# Getting a Nanobody to Grip CheY

How do you hold a surface that mixes small hydrophobic side chains, acidic groups and exposed backbone? A binder has to cover the greasy parts while repaying the polar groups for the water it displaces. That was the problem posed by our target, the chemotaxis protein CheY from Sphingomonadaceae.

Here is the target: MTPEKILVAPSPLIAIVDDDSGVRGSLDSLLRSAGMRGIGFAHAEDLLASTFSERVACVVTDLHMPGMTGLELQSEMTRRGCAAPVILMTAFPTEAAQNQAMAGGATAFLVKPIDPDALLDAIESVLP

And here is the starting nanobody: QVQLQESGGGLVQPGGSLRLSCIASGRDEKIHNRGWFRQVPGKERTFVSGILPNGKTTYYVNSVKGRFTISRDRAKNTVYLQMNSLKPEDTAVYYCAAREPPPRPIYWGQGTQVTVSS

The two are predicted to dock like this:
């Protein structure tokens, strides 16, 4: 292959699942600043119903949301065989939730307000 | 398949230290999360500490923060748990764990006993 120019692959796409639009907006801005793309969902069910559940490089999800929780989303993605790594966020951490997330294979369990560097480190650790 | 082998457990007095090691068979690049869990007889296995593939980002259950340190030697495919200021409540079988992205199962070692008593 000897093209006159080499096209750069698209930026990684990260799902952001949080019922707070301000959080979704802030995380989208953070991702863009790091050369990534975000796609936001207010509900975990919306991500699961979309084609993005099999296309995103990583899922960043709030733990406590109306309807399906972040832990339930993690479990459902595992049951479906989705390959995307999961990062959980919460303002109300408990040892039980942390244990469940980490035992379920979560990349990280982050406490709000989110440290931008910790989130980016976690996401970058699972990107190709 | 990933195989994990723990070592470094033993009997120690309260206030003492132990260093656990976990060697993985296989390349570290295929294992995203490495960590430690512990289990007291009759109870479920609970999370202790984890480390991301970057070797820098670490996580701890609150009861061990400041006393336990997880670290990773990529050249040796080995994860360590340095346990200081040990307490009787730290007595458990310690398992190292490795997790690839779903749908793959969590891989567990055979476990190493840590006993803290006078």
């Amino acid at each position: 292959m000897t093209p006159e120019k080499i096209l750069v692959a698209p930026s990684p796409l990260i799902a952001i699942v949080d019922d707070d639009s301000g959080v979704r907006g802030s995380l989208d801005s953070l991702l863009r600043s790091a050369g990534m793309r975000g796609i936001g969902f207010a509900h975990a069910e919306d991500l699961l119903a979309s084609t993005f559940s099999e296309r995103v490089a990583c899922v960043v999800t709030d733990l406590h949301m109306p309807g399906m929780t972040g832990l339930e989303l993690q479990s459902e993605m595992t049951r479906r065989g989705c390959a995307a790594p999961v990062i959980l966020m919460t303002a109300f951490p408990t040892e039980a939730a942390q244990n469940q997330a980490m035992a379920g294979g979560a990349t990280a369990f982050l406490v709000k307000p989110i440290d931008p560097d910790a989130l980016l480190d976690a996401i970058e650790s699972v990107l190709p | 398949q990933v195989q994990l082998q723990e070592s470094g457990g033993g009997l120690v007095q309260p206030g003492g230290s132990l260093r656990l090691s976990c060697i993985a068979s296989g390349r570290d690049e295929k294992i995203h999360n490495r960590g430690w869990f512990r289990q007291v007889p009759g109870k479920e296995r609970t999370f202790v500490s984890g480390i991301l593939p970057n070797g820098k980002t670490t996580y701890y259950v609150n009861s061990v923060k400041g006393r336990f340190t997880i670290s990773r030697d990529r050249a040796k495919n080995t994860v360590y748990l340095q346990m200081n200021s040990l307490k009787p409540e730290d007595t458990a079988v310690y398992y190292c764990a490795a997790r690839e992205p779903p749908p793959r199962p969590i891989y567990w070692g055979q476990g190493t006993q840590v006993t803290v008593s006078s």

Every structure was predicted, and every change in binding was computed from those structures rather than measured. Each mutant was built on the best design so far, which I'll call the template, and every swap was in the binder.

## CDR1 and CDR2

We begin with H32N+N54R, in CDR1 and CDR2. The starting nanobody had no reliable pose, so its His32 and Asn54 had no partners we could name. The prediction was that, with these swaps, the template would be outperformed.

Asn32 now rested on CheY's Val126, and Arg54 formed a salt bridge with CheY's Glu124. Either might have settled the pose. This mutant became the template.

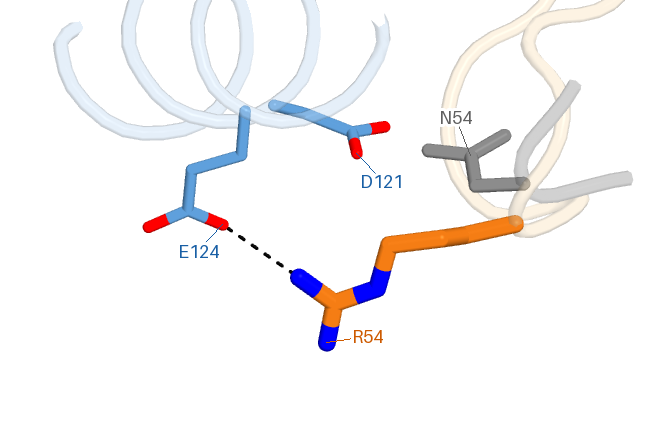
N54R near CheY's Asp121 and Glu124, with the old side chain gray, the new one orange and target residues blue. These views use one predicted model apiece and draw its polar contacts as dashes; the text goes by what most predictions agree on, which may be fewer bonds.

## CDR3 and the loop around CheY's Gly105

R99L replaced a CDR3 arginine that lay against CheY's Gly105 and hydrogen-bonded to its backbone. The result was predicted to be a far looser binder than the template. No dependable pose emerged. Leucine's side chain cannot donate a hydrogen bond, and this particular template may have relied on one.

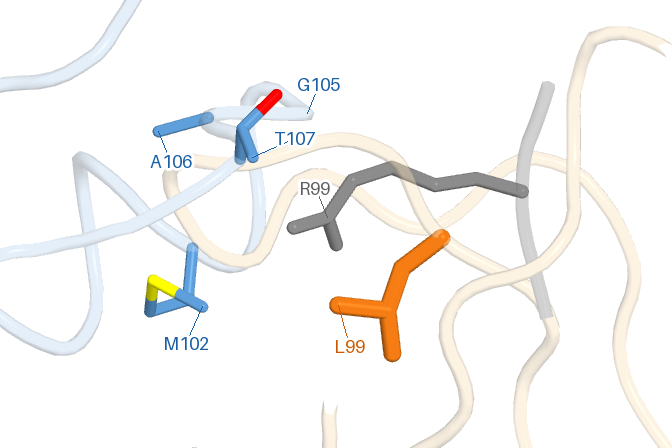
R99L laid onto the earlier pose, beside CheY's Met102, Gly105 and Thr107.

R99I+I106L changed the same arginine along with Ile106, which leaned on CheY's Ala103. The computed effect on the binder's hold: far looser. The nanobody could not be placed with confidence. Losing the arginine's bond was again a possible cause, though the reshaped side chain at 106 could have contributed.

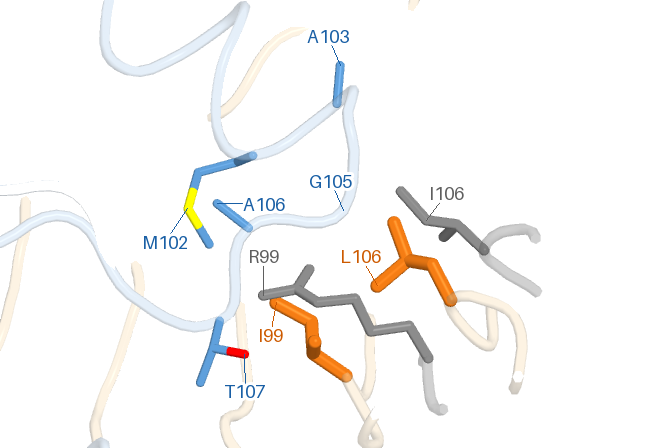
R99I+I106L near CheY's Met102, Ala103 and Gly105.

R99F+P102V+P103S replaced Arg99 and two prolines, Pro102 against CheY's Pro85 and Pro103 against its Gly81. In the calculations, the combination appeared roughly neutral, and the template stayed.

The pose, however, was different. Phe99 had no steady partner, Val102 met CheY's Ser11 and Arg37 and made a backbone hydrogen bond to that serine, and Ser103 grazed CheY's Leu7. So the tie told us little about the original interface.

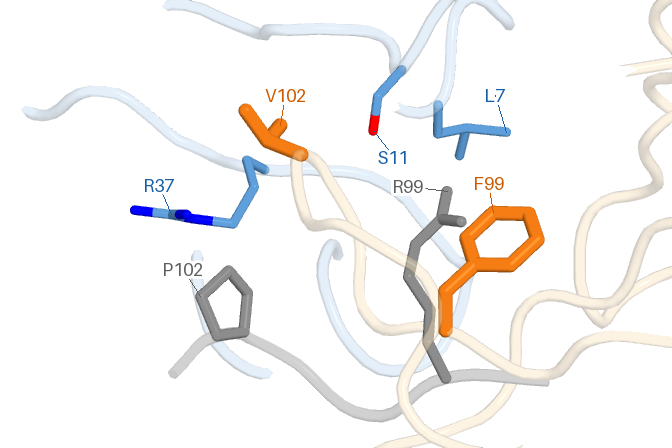
P102V and R99F, with the old binder laid onto the new pose and CheY's Leu7, Ser11 and Arg37 drawn.

R99M+P103Y exchanged the residues touching CheY's Gly105 and Gly81. In simulations, this mutant was predicted to bind far less favorably than the template. It found no convincing pose, perhaps because methionine lacked the arginine's hydrogen bond, or because tyrosine was too bulky.

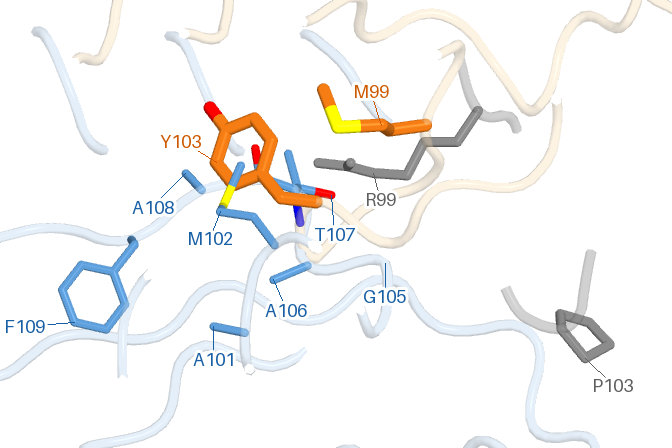
R99M+P103Y laid onto the earlier pose, with CheY's Met102, Gly105 and Phe109.

## CDR2 and the helix carrying CheY's Asp121

T57S removed one methyl group from a threonine that hydrogen-bonded to CheY's Asp121 through both backbone and side chain. The modelled interaction was greatly strengthened, and this mutant became the template.

Ser57 kept both bonds. Nearby, Arg54 came to lie on CheY's Ser125 and bonded to the target backbone there and at Leu127, while the binder's Pro53 lost its packing on Ser125. Shedding the methyl probably let the loop settle differently.

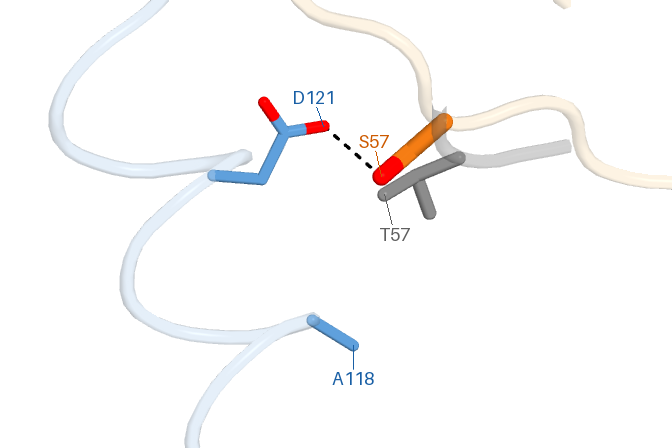
T57S beside CheY's Ala118 and Asp121.

P53I+Y59W changed Pro53, now without a steady partner, and Tyr59, which sat on CheY's Ala108. With these swaps, the template was expected to remain much the better binder. The mutant had no clear pose. Tryptophan may have crowded the alanine, or the loop may have missed its proline in this setting.

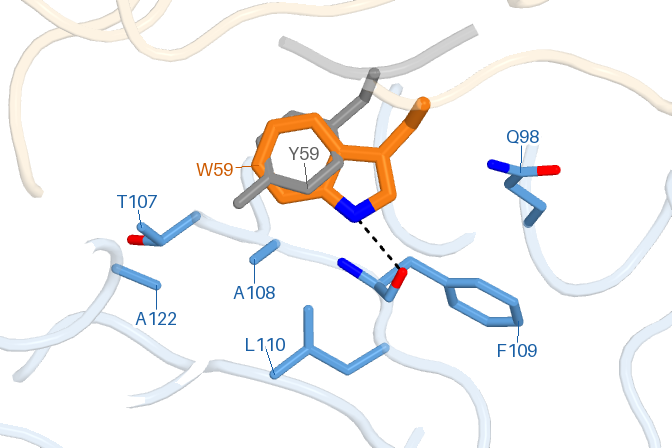
Y59W among CheY's Gln98, Ala108 and Leu110.

N32Y+S57R enlarged Asn32, on CheY's Val126, and Ser57, bonded to its Asp121. What came out was a far looser predicted binder, with no trustworthy pose. An arginine near an aspartate sounds attractive, but I would infer that position 57 sat too close for such a long side chain. The tyrosine could equally have been responsible.

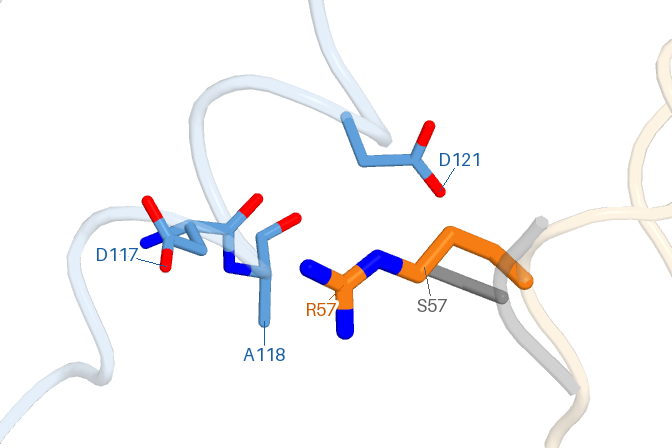
S57R laid onto the earlier pose, near CheY's Asp117, Ala118 and Asp121.

## Across the three binding loops

N32I+G55H+P102L altered Asn32 on CheY's Val126, Gly55 brushing its Asp121 and Ser125, and Pro102 skimming its Thr78 and Cys82 through Ala84. The predicted effect on the grip: far looser. With no settled pose, contacts could not explain why, though replacing a glycine and a proline might have reshaped two loops.

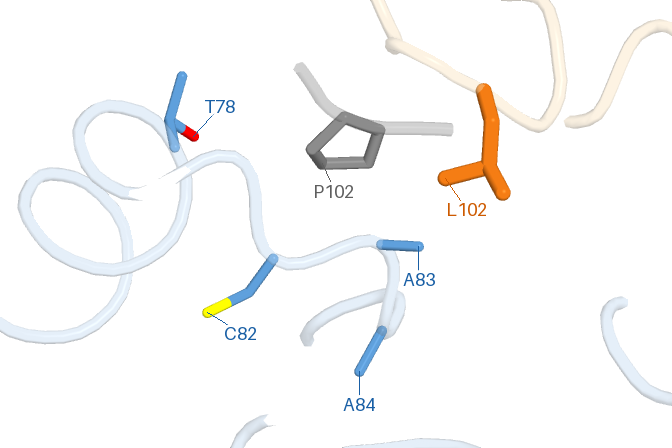
P102L laid onto the earlier pose, by CheY's Thr78, Cys82, Ala83 and Ala84.

R54L+I106Y replaced the arginine bonded to CheY's backbone at Ser125 and Leu127, and the isoleucine on its Ala103. By computation, the pair appeared to compromise binding severely. No pose was reliable. Leucine could not supply those bonds, and tyrosine added bulk, so either was a plausible cause.

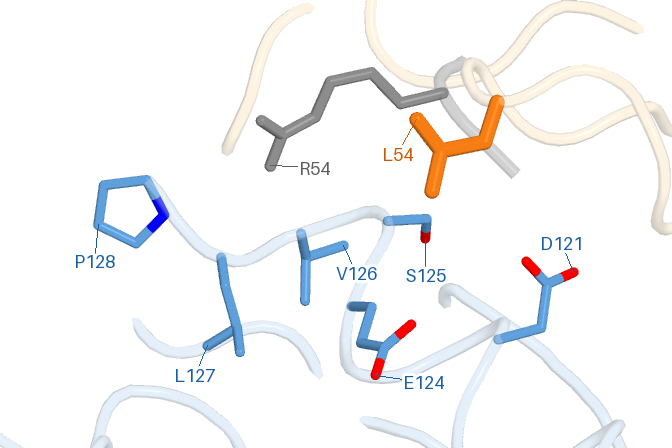
R54L near CheY's Glu124, Ser125 and Leu127.

N33V+I106N changed Asn33, which hydrogen-bonded to the backbone of CheY's Thr107, and the same isoleucine on Ala103. In the simulated complex, this mutant was predicted to bind more favorably than the template, and took its place.

Val33 had no steady contact, but Asn106 bonded to the backbone of CheY's Ala103. One hydrogen bond had been traded for another, possibly better placed, although neither swap was tested alone.

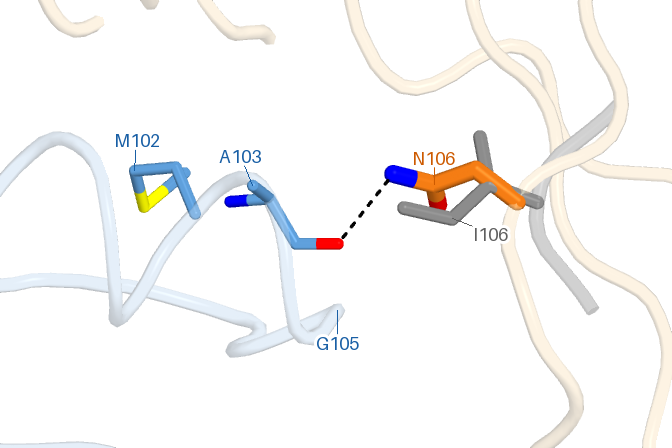
I106N beside CheY's Met102, Ala103 and Gly105.

## Around CheY's Met102 and Ala103

P53W+R99L+P103G replaced Pro53, which grazed CheY's Ser125 and Val126, Arg99, which now lay on its Gly105 without a hydrogen bond, and Pro103, on its Ala83. The predicted interaction was strengthened, and all three swaps entered the template.

Leu99 packed against CheY's Met102, Trp53 had no steady partner, and Gly103 lightly touched CheY's Thr78, Gly81 and Cys82. The binder's Asn32, Val33 and Pro102 gained packing on the target's Val126, Thr107 and Thr78, respectively, while Arg54 lost its bond to Leu127.

Remember that R99L alone had fared very badly. Here the arginine had no bond to lose, and glycine may have let CDR3 adjust, but no single swap can take the credit.

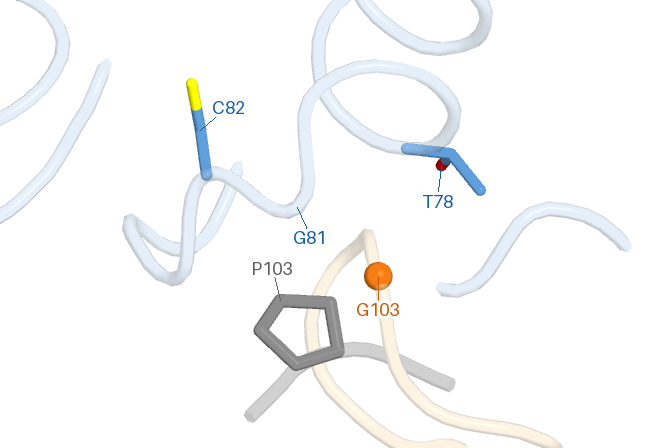
P103G, with the old binder laid onto the new pose, near CheY's Thr78, Gly81 and Cys82.

K56R+N106T changed Lys56, whose backbone bonded to CheY's Asp121, and Asn106, bonded to its Ala103. The forecast was that the template would be roughly matched, and it stayed. Arg56 kept the backbone bond and added packing and a salt bridge with that aspartate, while Thr106 scarcely reached the alanine. A gain and a loss may have cancelled.

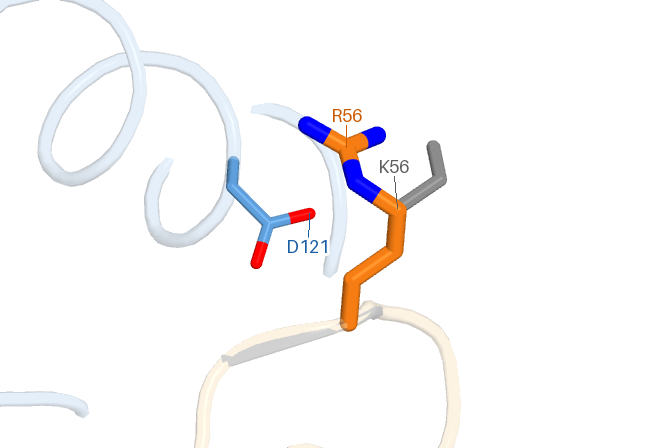
K56R beside CheY's Asp121.

L99R+N106T replaced the leucine on CheY's Met102 and the asparagine bonded to its Ala103. The resulting binder was modelled as looser than the template.

Arg99 returned to CheY's Gly105, and Thr106 again lacked the hydrogen bond. Asn32 shifted from the target's Val126 to bond with its Ser125, and Pro102 picked up its Pro85. Giving up both the methionine packing and the alanine bond likely outweighed those gains.

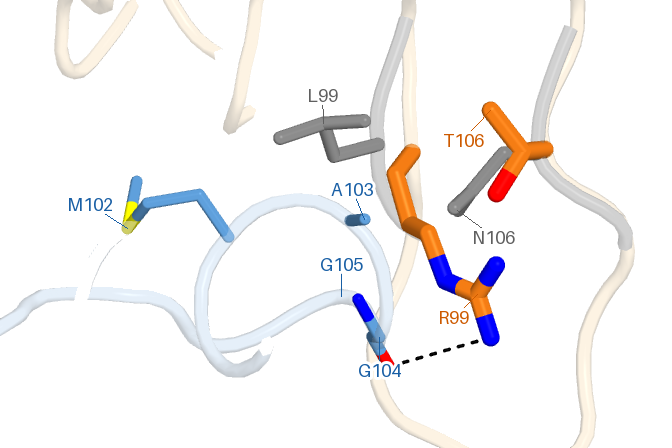
L99R+N106T near CheY's Met102, Ala103, Gly104 and Gly105.

## CDR1 and the middle of CDR3

K30D+N32D+P102G changed Lys30, which had no steady contact, Asn32, on CheY's Val126, and Pro102, nestled against its Met77, Thr78 and Val86. The computed effect on the hold: far looser, so the template stayed. No credible pose remained. Aspartate may have been costly to bury against valine, and glycine offered neither proline's surface nor its stiffness.

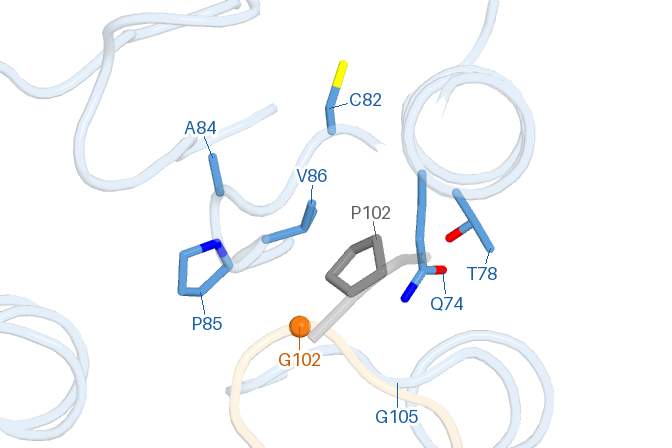
P102G among CheY's Thr78, Pro85 and Val86.

## The whole interface

The best design carried H32N+N33V+P53W+N54R+T57S+R99L+P103G+I106N. It had a confident pose and was predicted to bind far better than the start.

Here is its sequence: QVQLQESGGGLVQPGGSLRLSCIASGRDEKINVRGWFRQVPGKERTFVSGILWRGKSTYYVNSVKGRFTISRDRAKNTVYLQMNSLKPEDTAVYYCAALEPPGRPNYWGQGTQVTVSS

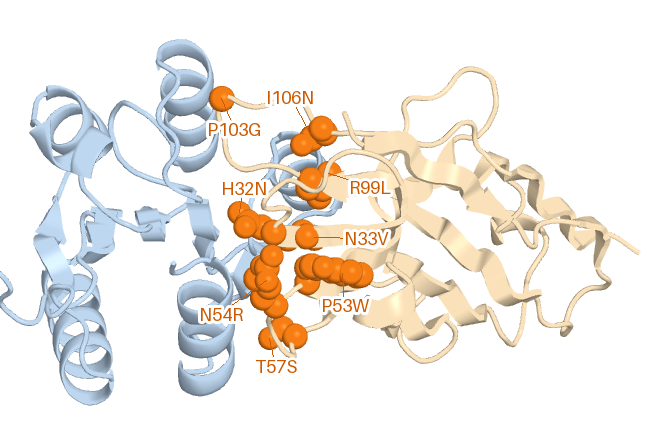
The final complex, with CheY pale blue, the binder pale orange and side chains that differ from the start as orange spheres.

So what did CheY want? Along its helix from Asp121 to Val126, the predictions favored a small hydroxyl at binder position 57, the only gain traced to a single swap. Asn32, Leu52 and Arg54 packed alongside, and the backbone of Lys56 added a hydrogen bond.

Around CheY's Met102 and Ala103, they favored hydrophobic cover from framework Phe37 and Phe47, a hydrogen-bond donor with asparagine's reach at 106, and leucine at 99 in company with Trp53 and Gly103. The binder's Tyr59 covered CheY's Ala108, and its Pro102 fitted against the target's Met77, Thr78 and Val86.

The predictions disfavored combinations that put bulk or charge at 32 or 57, enlarged Tyr59, removed Arg54 or turned Pro102 into glycine, though those swaps were never isolated. They also argued for checking whether a side chain bonds to CheY's backbone in the current template before making it hydrophobic.